# A minibinder against an Immunity protein 63 domain

The starting design is a 77-residue minibinder that lays its first strand alongside a strand of its target, an Immunity protein 63 domain-containing protein from Bacillales. Every structure and outcome here is computed, and none is measured.

Target sequence: MESKDYITFGAQIGDPKADKAVGPHLIELRKLLYKFCNKIYCKEIDEIAPILRVDGDLAYWEFEGCEKLRLSKKYRYITIDVGMPRSRWEGISAKDIRNYLIDNLKKALELMVKRLEKEKYNVKEDELWNDFAKVEGEFLFN

Starting design: GILPVDVDVLILPDDKVKVRVFRIKNDEELDGEVVTEETDDYVTVYFYLNGELVAKVTYNKNTKGVDVEKFEVEDPN

Structure prediction before any mutation:
């Protein structure tokens, strides 16, 4: 049975300008994850969800890249925060915004897989990376 | 004292919104009551702890923007 909500990319976006710059790309990336990364890669986990935090005027988090990994055995999820400072979206080309998103999504997944393996979970890593490569291909070249 | 929180917002397919709230002091996930209201254009999620509103999340289905409003409540601990 496929899990349609198994891997996703959450978000908090800190103002309308940030949303206009980043939002459409994040929506596309989430659709690609849903399309291609739709299998259960770790049976002990129901949800793998990096969370993007995009700095803006109404909210900001003052970090870049991946931080604050959370693994809940009780609630069967793993998350990590991905910070996106204003310098990574304001006045930045769509290409560079998309590169930032995909590069940090990949890093987030790598860190989460590493943590799951450290905690002795069985992760279908080869299958995950094969499927994620399809996301990268579609996102970067279309 | 005041209960400072971290709010994680997860936007799922079909415009479903999941909210998790954490006490910043110790990164503890709070076990509160969630109330969700949905219109054609918005999903609004209210998170309560012991009957007090702690966070309000508004998701705009058209722009895909998320607004998070936190409220000052007394830490029950």
């Amino acid at each position: 049975m496929e899990s349609k909500d198994y891997i996703t990319f959450g978000a908090q976006i800190g103002d309308p300008k940030a949303d206009k710059a980043v939002g459409p790309h994040l929506i596309e990336l989430r659709k690609l994850l849903y399309k291609f990364c739709n299998k259960i890669y770790c049976k002990e986990i129901d949800e793998i969800a990096p969370i993007l935090r995009v700095d803006g005027d109404l909210a900001y988090w003052e970090f870049e890249g991946c931080e604050k990994l959370r693994l809940s055995k009780k609630y069967r999820y793993i998350t990590i925060d991905v910070g996106m400072p204003r310098s990574r979206w304001e006045g930045i080309s769509a290409k560079d915004i998309r590169n930032y998103l995909i590069d940090n999504l990949k890093k987030a997944l790598e860190l989460m897989v590493k943590r799951l393996e450290k905690e002795k979970y069985n992760v279908k890593e080869d299958e995950l990376w094969n499927d994620f490569a399809k996301v990268e291909g579609e996102f970067l070249f279309n | 004292g005041i209960l400072p929180v971290d709010v994680d917002v997860l936007i799922l397919p079909d415009d479903k919104v999941k909210v998790r709230v954490f006490r910043i002091k110790n990164d503890e996930e709070l076990d509160g009551e969630v109330v969700t209201e949905e219109t054609d254009d918005y999903v609004t999620v209210y998170f309560y702890l012991n009957g007090e509103l702690v966070a309000k999340v508004t998701y705009n289905k058209n722009t895909k923007g998320v607004d998070v409003e936190k409220f000052e409540v007394e830490d029950p601990n």

Target residues are always labelled as such; all others belong to the binder. On the first strand, V9 makes a backbone hydrogen bond with target A11, while D6 and D8 form salt bridges to a basic patch made of target R53, K68 and R70. On the second, K18 and R20 pair with target E47, and F22 rests against target R70. On the third, D27 pairs with target R70, and E29 meets target Y75 and Y77.

## The charged face of the sheet

Q: D8 forms salt bridges with target R53 and R70 but lies near the like-charged target D81. Would D8I make a poorer predicted binder?

A: Yes, a poorer one, with no reliable placement on the target. Losing the salt bridges probably costs more than easing the repulsion gains.

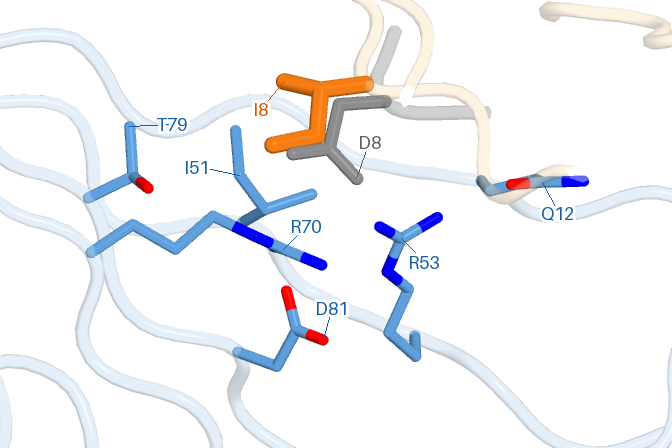
D8I near target R53, R70 and D81, with the old side chain gray, the new one orange and target residues blue. These views use one predicted model apiece and draw its polar contacts as dashes; the description keeps to bonds found in a majority of the models.

Q: R20 pairs with target E47 and leans on target Y77. Is predicted binding diminished by R20P?

A: Yes, it is diminished, and the docking becomes uncertain. Proline removes the charge and may also distort the second strand, since it lacks a backbone NH.

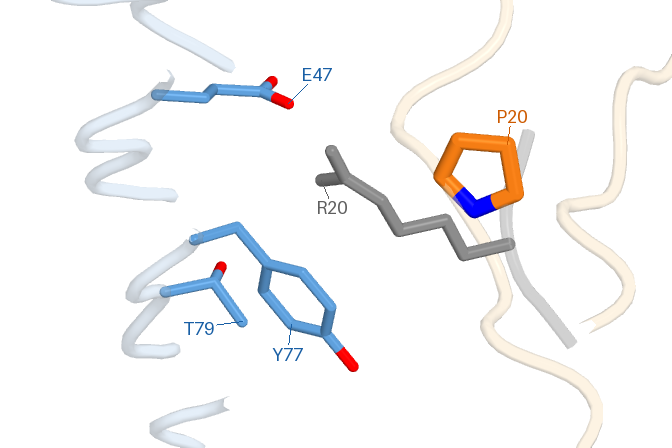
R20P beside target E47, Y77 and T79.

Q: D31 sits in a loop and makes no consistent contact with the target. Is the D31E candidate expected to bind less or more avidly than the start?

A: More avidly, and it becomes the working design. E31 forms a salt bridge with target K74, the binder shifts, and I11 comes against target Q12. The extra methylene plausibly brings the carboxylate within reach of the lysine.

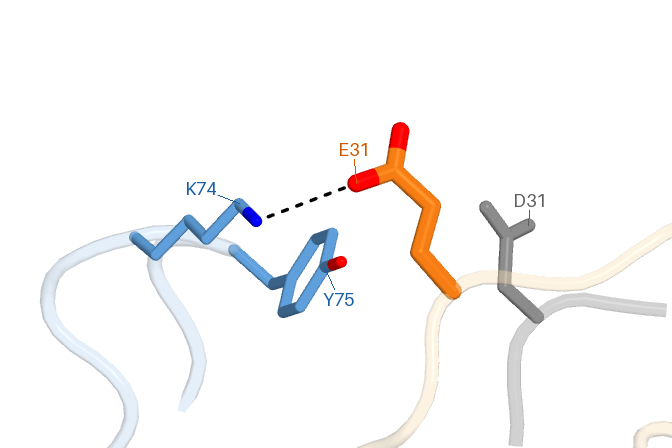
D31E beside target K74 and Y75.

Q: F22 lies against target R70. Is F22E a good or bad idea for modelled binding?

A: A bad one: predicted binding drops, and no clear bound arrangement emerges. Although glutamate could pair with arginine, this spot seems to prefer a broad ring for it to lie on.

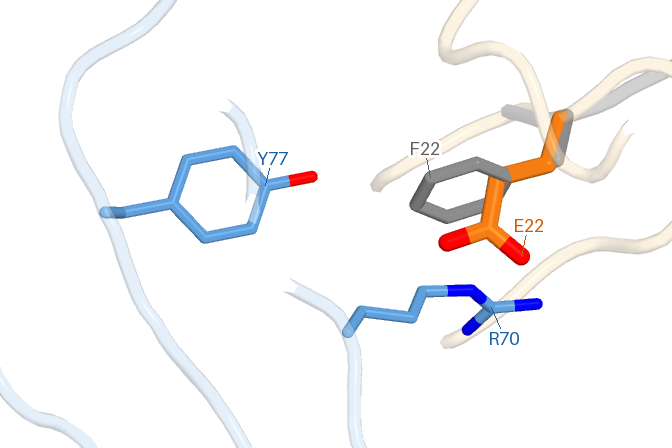
F22E, overlaid on the earlier design's pose, near target R70 and Y77.

## The first strand, its loop and their neighbours

Q: V9 now touches target Q12 and has a backbone hydrogen bond to target R53. Loop residue P13 rests on target R30, and K64, in the seventh strand, on target D19. Should we expect V9N/P13R/K64G to leave binding intact or change it?

A: Change it for the better, by prediction, and all three mutations join the working design. N9 hydrogen-bonds to target Q12 and the backbone of target A11, R13 lies against target Y34, and G64 grazes target I13, G23, I27 and R30.

The binder shifts again. V7 gains backbone hydrogen bonds to target Q12 and R53, and D8 meets target I51, while L10 leaves target G10 and I11 leaves target A11 and Q12. This candidate cannot show which mutation is responsible.

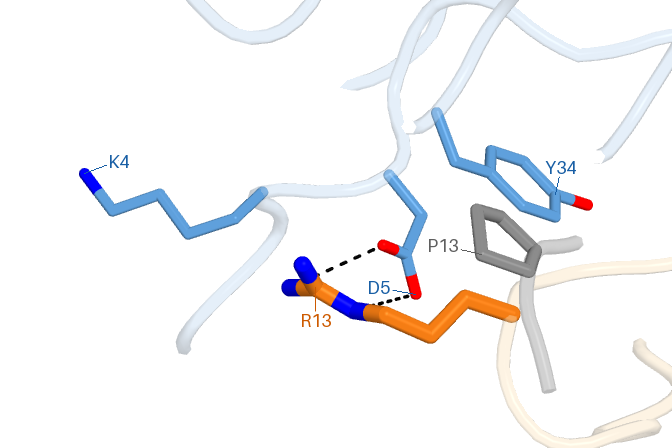
P13R near target K4, D5 and Y34, with the old binder overlaid on the new pose.

Q: R13 contacts target Y34. Does reverting it alone, with R13P, hurt predicted binding?

A: Yes, badly, and the binder has no dependable position. Residue 13 therefore matters alongside N9 and G64, perhaps because proline stiffens the loop and cannot reach the tyrosine as arginine does. What the other two mutations contribute remains open.

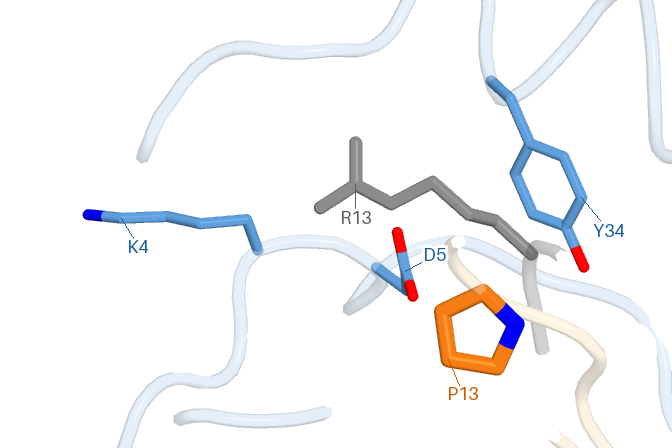
R13P, overlaid on the earlier design's pose, near target K4, D5 and Y34.

## The middle of the sheet

Q: R20 still holds target E47 and Y77. Suppose R20D were present: would the binder be predicted to do worse?

A: Yes, far worse, with no convincing complex. Aspartate probably repels target E47 and is too short to cover the tyrosine.

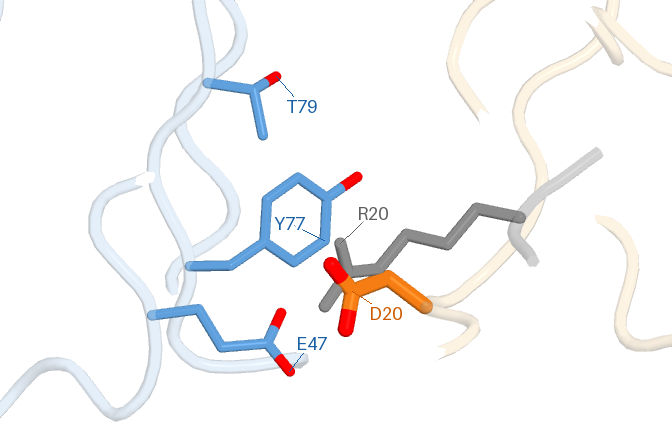
R20D, overlaid on the earlier design's pose, near target E47, Y77 and T79.

Q: F22 offers its ring to target R70. Is computed binding diminished in the F22Y candidate?

A: No, it is enhanced, and Y22 is carried forward. The ring stays against target R70 and the residue adds a hydrogen bond to target Y77, which likely explains the gain.

Elsewhere, I11 trades a backbone hydrogen bond to target T8 for one to target F9, R13 reaches target K4, and D27 settles against target R70. D6 loses its salt bridge to target K68, and K18 keeps its bridge to target E47 with less packing.

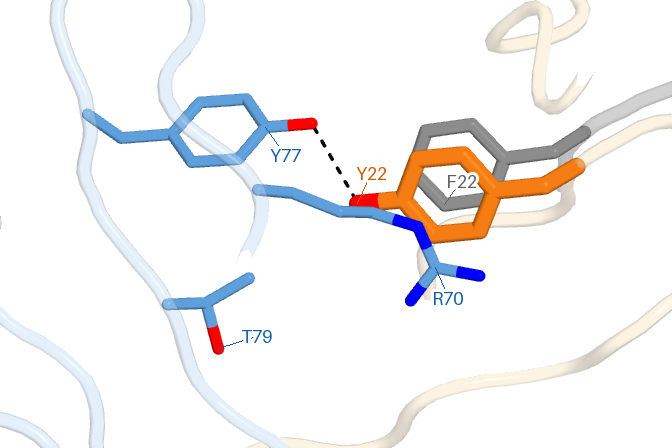
F22Y beside target R70, Y77 and T79.

Q: L10, on the first strand, nestles among target T8, A49 and I51. Is L10S predicted to bind less or more avidly than the working design?

A: Less avidly. S10 hydrogen-bonds to target T8 and E47, and D6 regains target K68, but the hydrogen bonds from I11 to target F9 and Y59 to target R30 disappear. The new polar contacts apparently cannot repay the loss of hydrophobic packing.

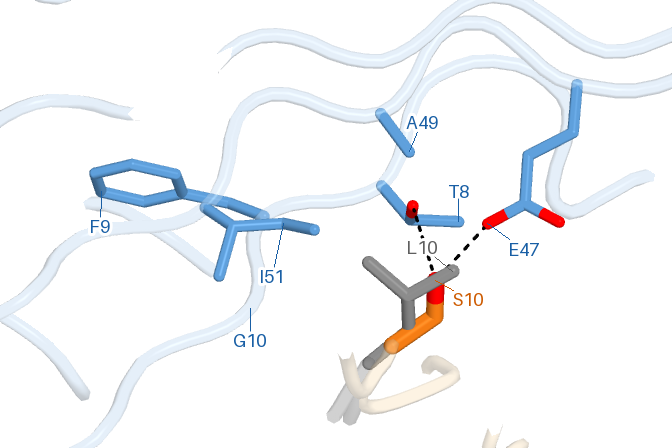
L10S among target T8, E47, A49 and I51.

Q: R20 bridges to target E47 and covers target Y77. Is R20E, with a longer acid than aspartate, a good or bad idea?

A: A bad one: predicted binding falls sharply, and the placement is unresolved. Both acids fail, which suggests that charge matters more than reach here.

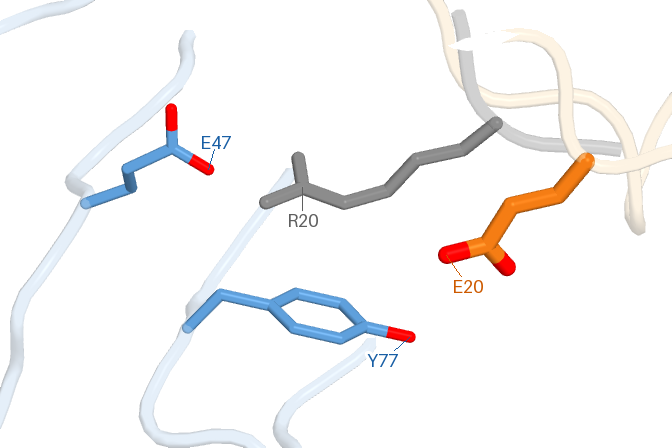
R20E beside target E47 and Y77.

## Around the rim

Q: R13 touches target K4 and Y34, pairs with target D5, and hydrogen-bonds to the backbone of target Y34. Should R13K leave predicted binding intact or change it?

A: Leave it about intact, and the working design keeps R13. K13 lies against target Y34 and has a backbone hydrogen bond with it, but misses target K4 and D5. The backbone bond of I11 moves from target F9 to T8. Contact with the tyrosine may thus matter more than the salt bridge.

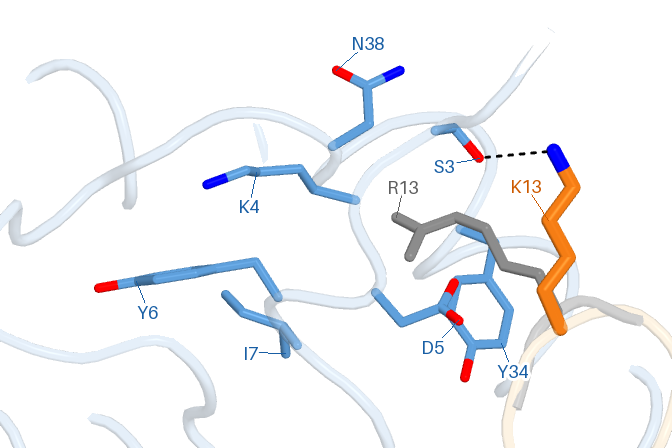
R13K near target K4, D5, Y34 and N38.

Q: G64 only brushes target I13, G23 and I27. Does G64V hurt modelled binding?

A: Yes, it hurts. V64 presses on target G23 and I27, in a helix, and R13 moves from target K4 toward target S3 and D5. I11 loses its bond to target F9, and D27 its packing against target R70. The added bulk may nudge the binder out of its preferred seat.

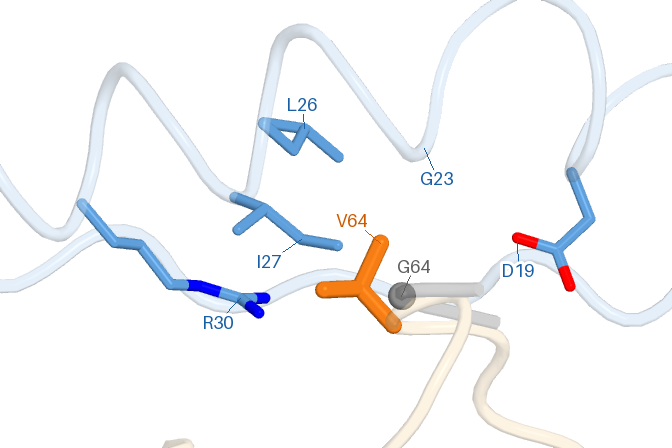
G64V facing target G23, I27 and R30.

Q: K18 forms a salt bridge with target E47. Suppose K18R were present: would predicted binding be poorer?

A: Yes, poorer. R18 keeps the bridge and adds packing, and D6 regains target K68. However, L12 loses target T8, R13 loses target K4, and the backbone bond of I11 switches from target F9 to T8. That switch was tolerated with R13K, so the contacts give no clear explanation.

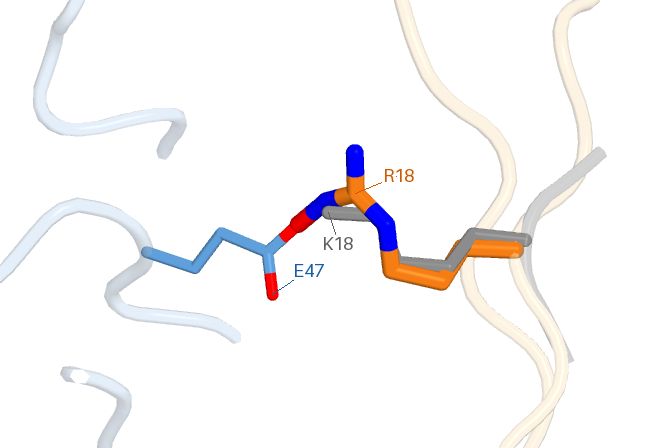
K18R beside target E47.

## Along the first two strands

Q: D6 pairs with target R53 and R70, close to target D81. V7 has a backbone hydrogen bond to target Q12, and R13 contacts target K4, D5 and Y34. Is predicted binding diminished by D6P/V7R/R13V?

A: Yes, greatly, and no trustworthy binding mode remains. Lost salt bridges, a disturbed strand and a shorter loop side chain could all contribute, and this candidate does not separate them.

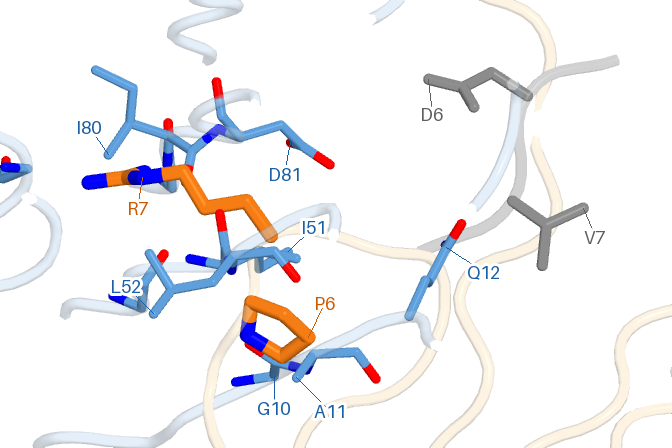
V7R and D6P, overlaid on the earlier design's pose, near target A11, Q12, I51 and D81.

Q: Y22 rests on target R70 and hydrogen-bonds to target Y77. Is Y22N expected to bind less or more avidly than the working design?

A: Far less avidly, and the docking is doubtful. Asparagine can form hydrogen bonds, but it is short and has no ring. Together with F22E, this points to aromatic packing as the main need.

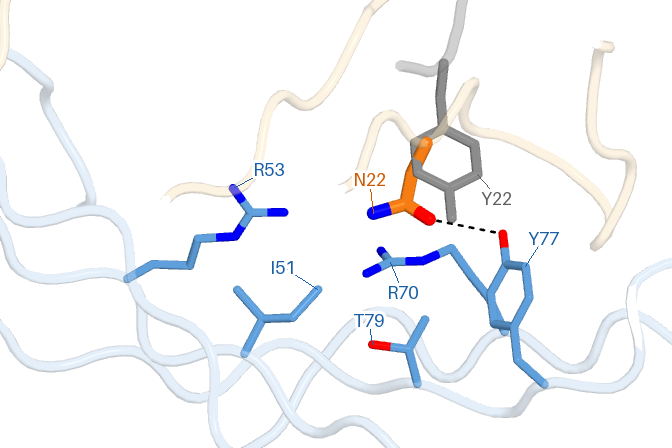
Y22N near target R53, R70 and Y77.

Q: I11 makes backbone hydrogen bonds with target F9 and Y34 and leans on target R30. Is I11S a good or bad idea for binding?

A: A bad one, with a large predicted drop. S11 keeps all of these contacts, so they do not explain the result. Possibly serine buries less hydrophobic surface or supports the strand less well.

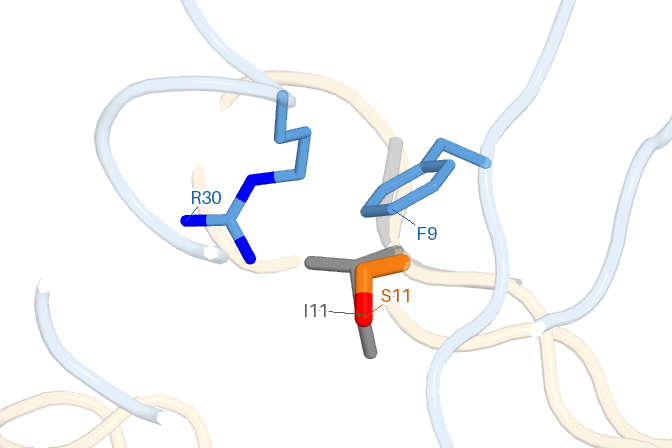
I11S beside target F9 and R30.

Q: D6 bridges to target R53 and R70 despite the nearby target D81. Should we expect D6P alone to leave binding intact or change it?

A: Change it, much for the worse in the prediction, leaving no well-defined complex. D6P is thus enough for a large loss without V7R or R13V. The cause could be the missing charge, proline's effect on the strand, or both.

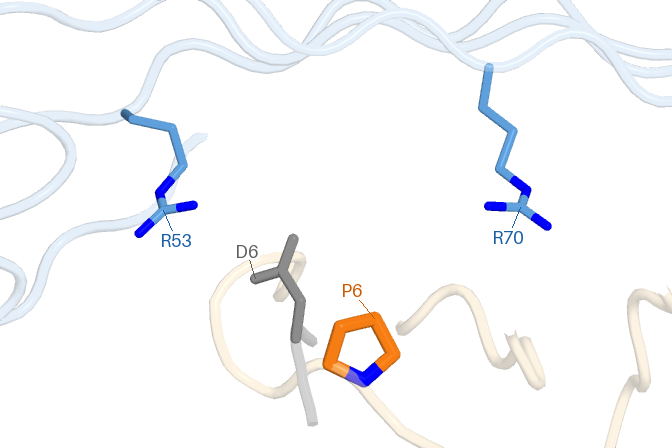
D6P beside target R53 and R70.

## The whole interface

The best design carries V9N/P13R/F22Y/D31E/K64G and is predicted to bind far better than the start.

Its sequence: GILPVDVDNLILRDDKVKVRVYRIKNDEELEGEVVTEETDDYVTVYFYLNGELVAKVTYNKNTGGVDVEKFEVEDPN

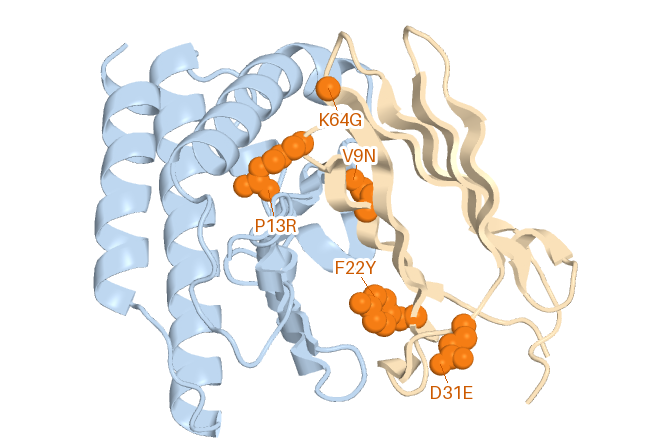
The final complex, with the target pale blue, the binder pale orange and side chains that differ from the start as orange spheres.

The predictions favor a sheet whose charges complement the target's. That means acids at binder positions 6 and 8 for target R53 and R70, K18 and R20 for target E47, and a glutamate at 31 to reach target K74. Position 22 does best with an aromatic ring against target R70, especially tyrosine, which also bonds to target Y77.

On the first strand, they favor hydrophobic L10 and I11, followed in the loop by arginine or lysine at 13 against target Y34. Glycine suits position 64 better than valine does. N9 belongs to the best design, though its own contribution is untested.

The changes to avoid are proline at 6, 13 or 20, isoleucine at 8, acids at 20, serine at 10 or 11, and loss of the ring at 22. Even the conservative K18R lowers predicted binding, so an added contact is best judged by how the whole interface responds.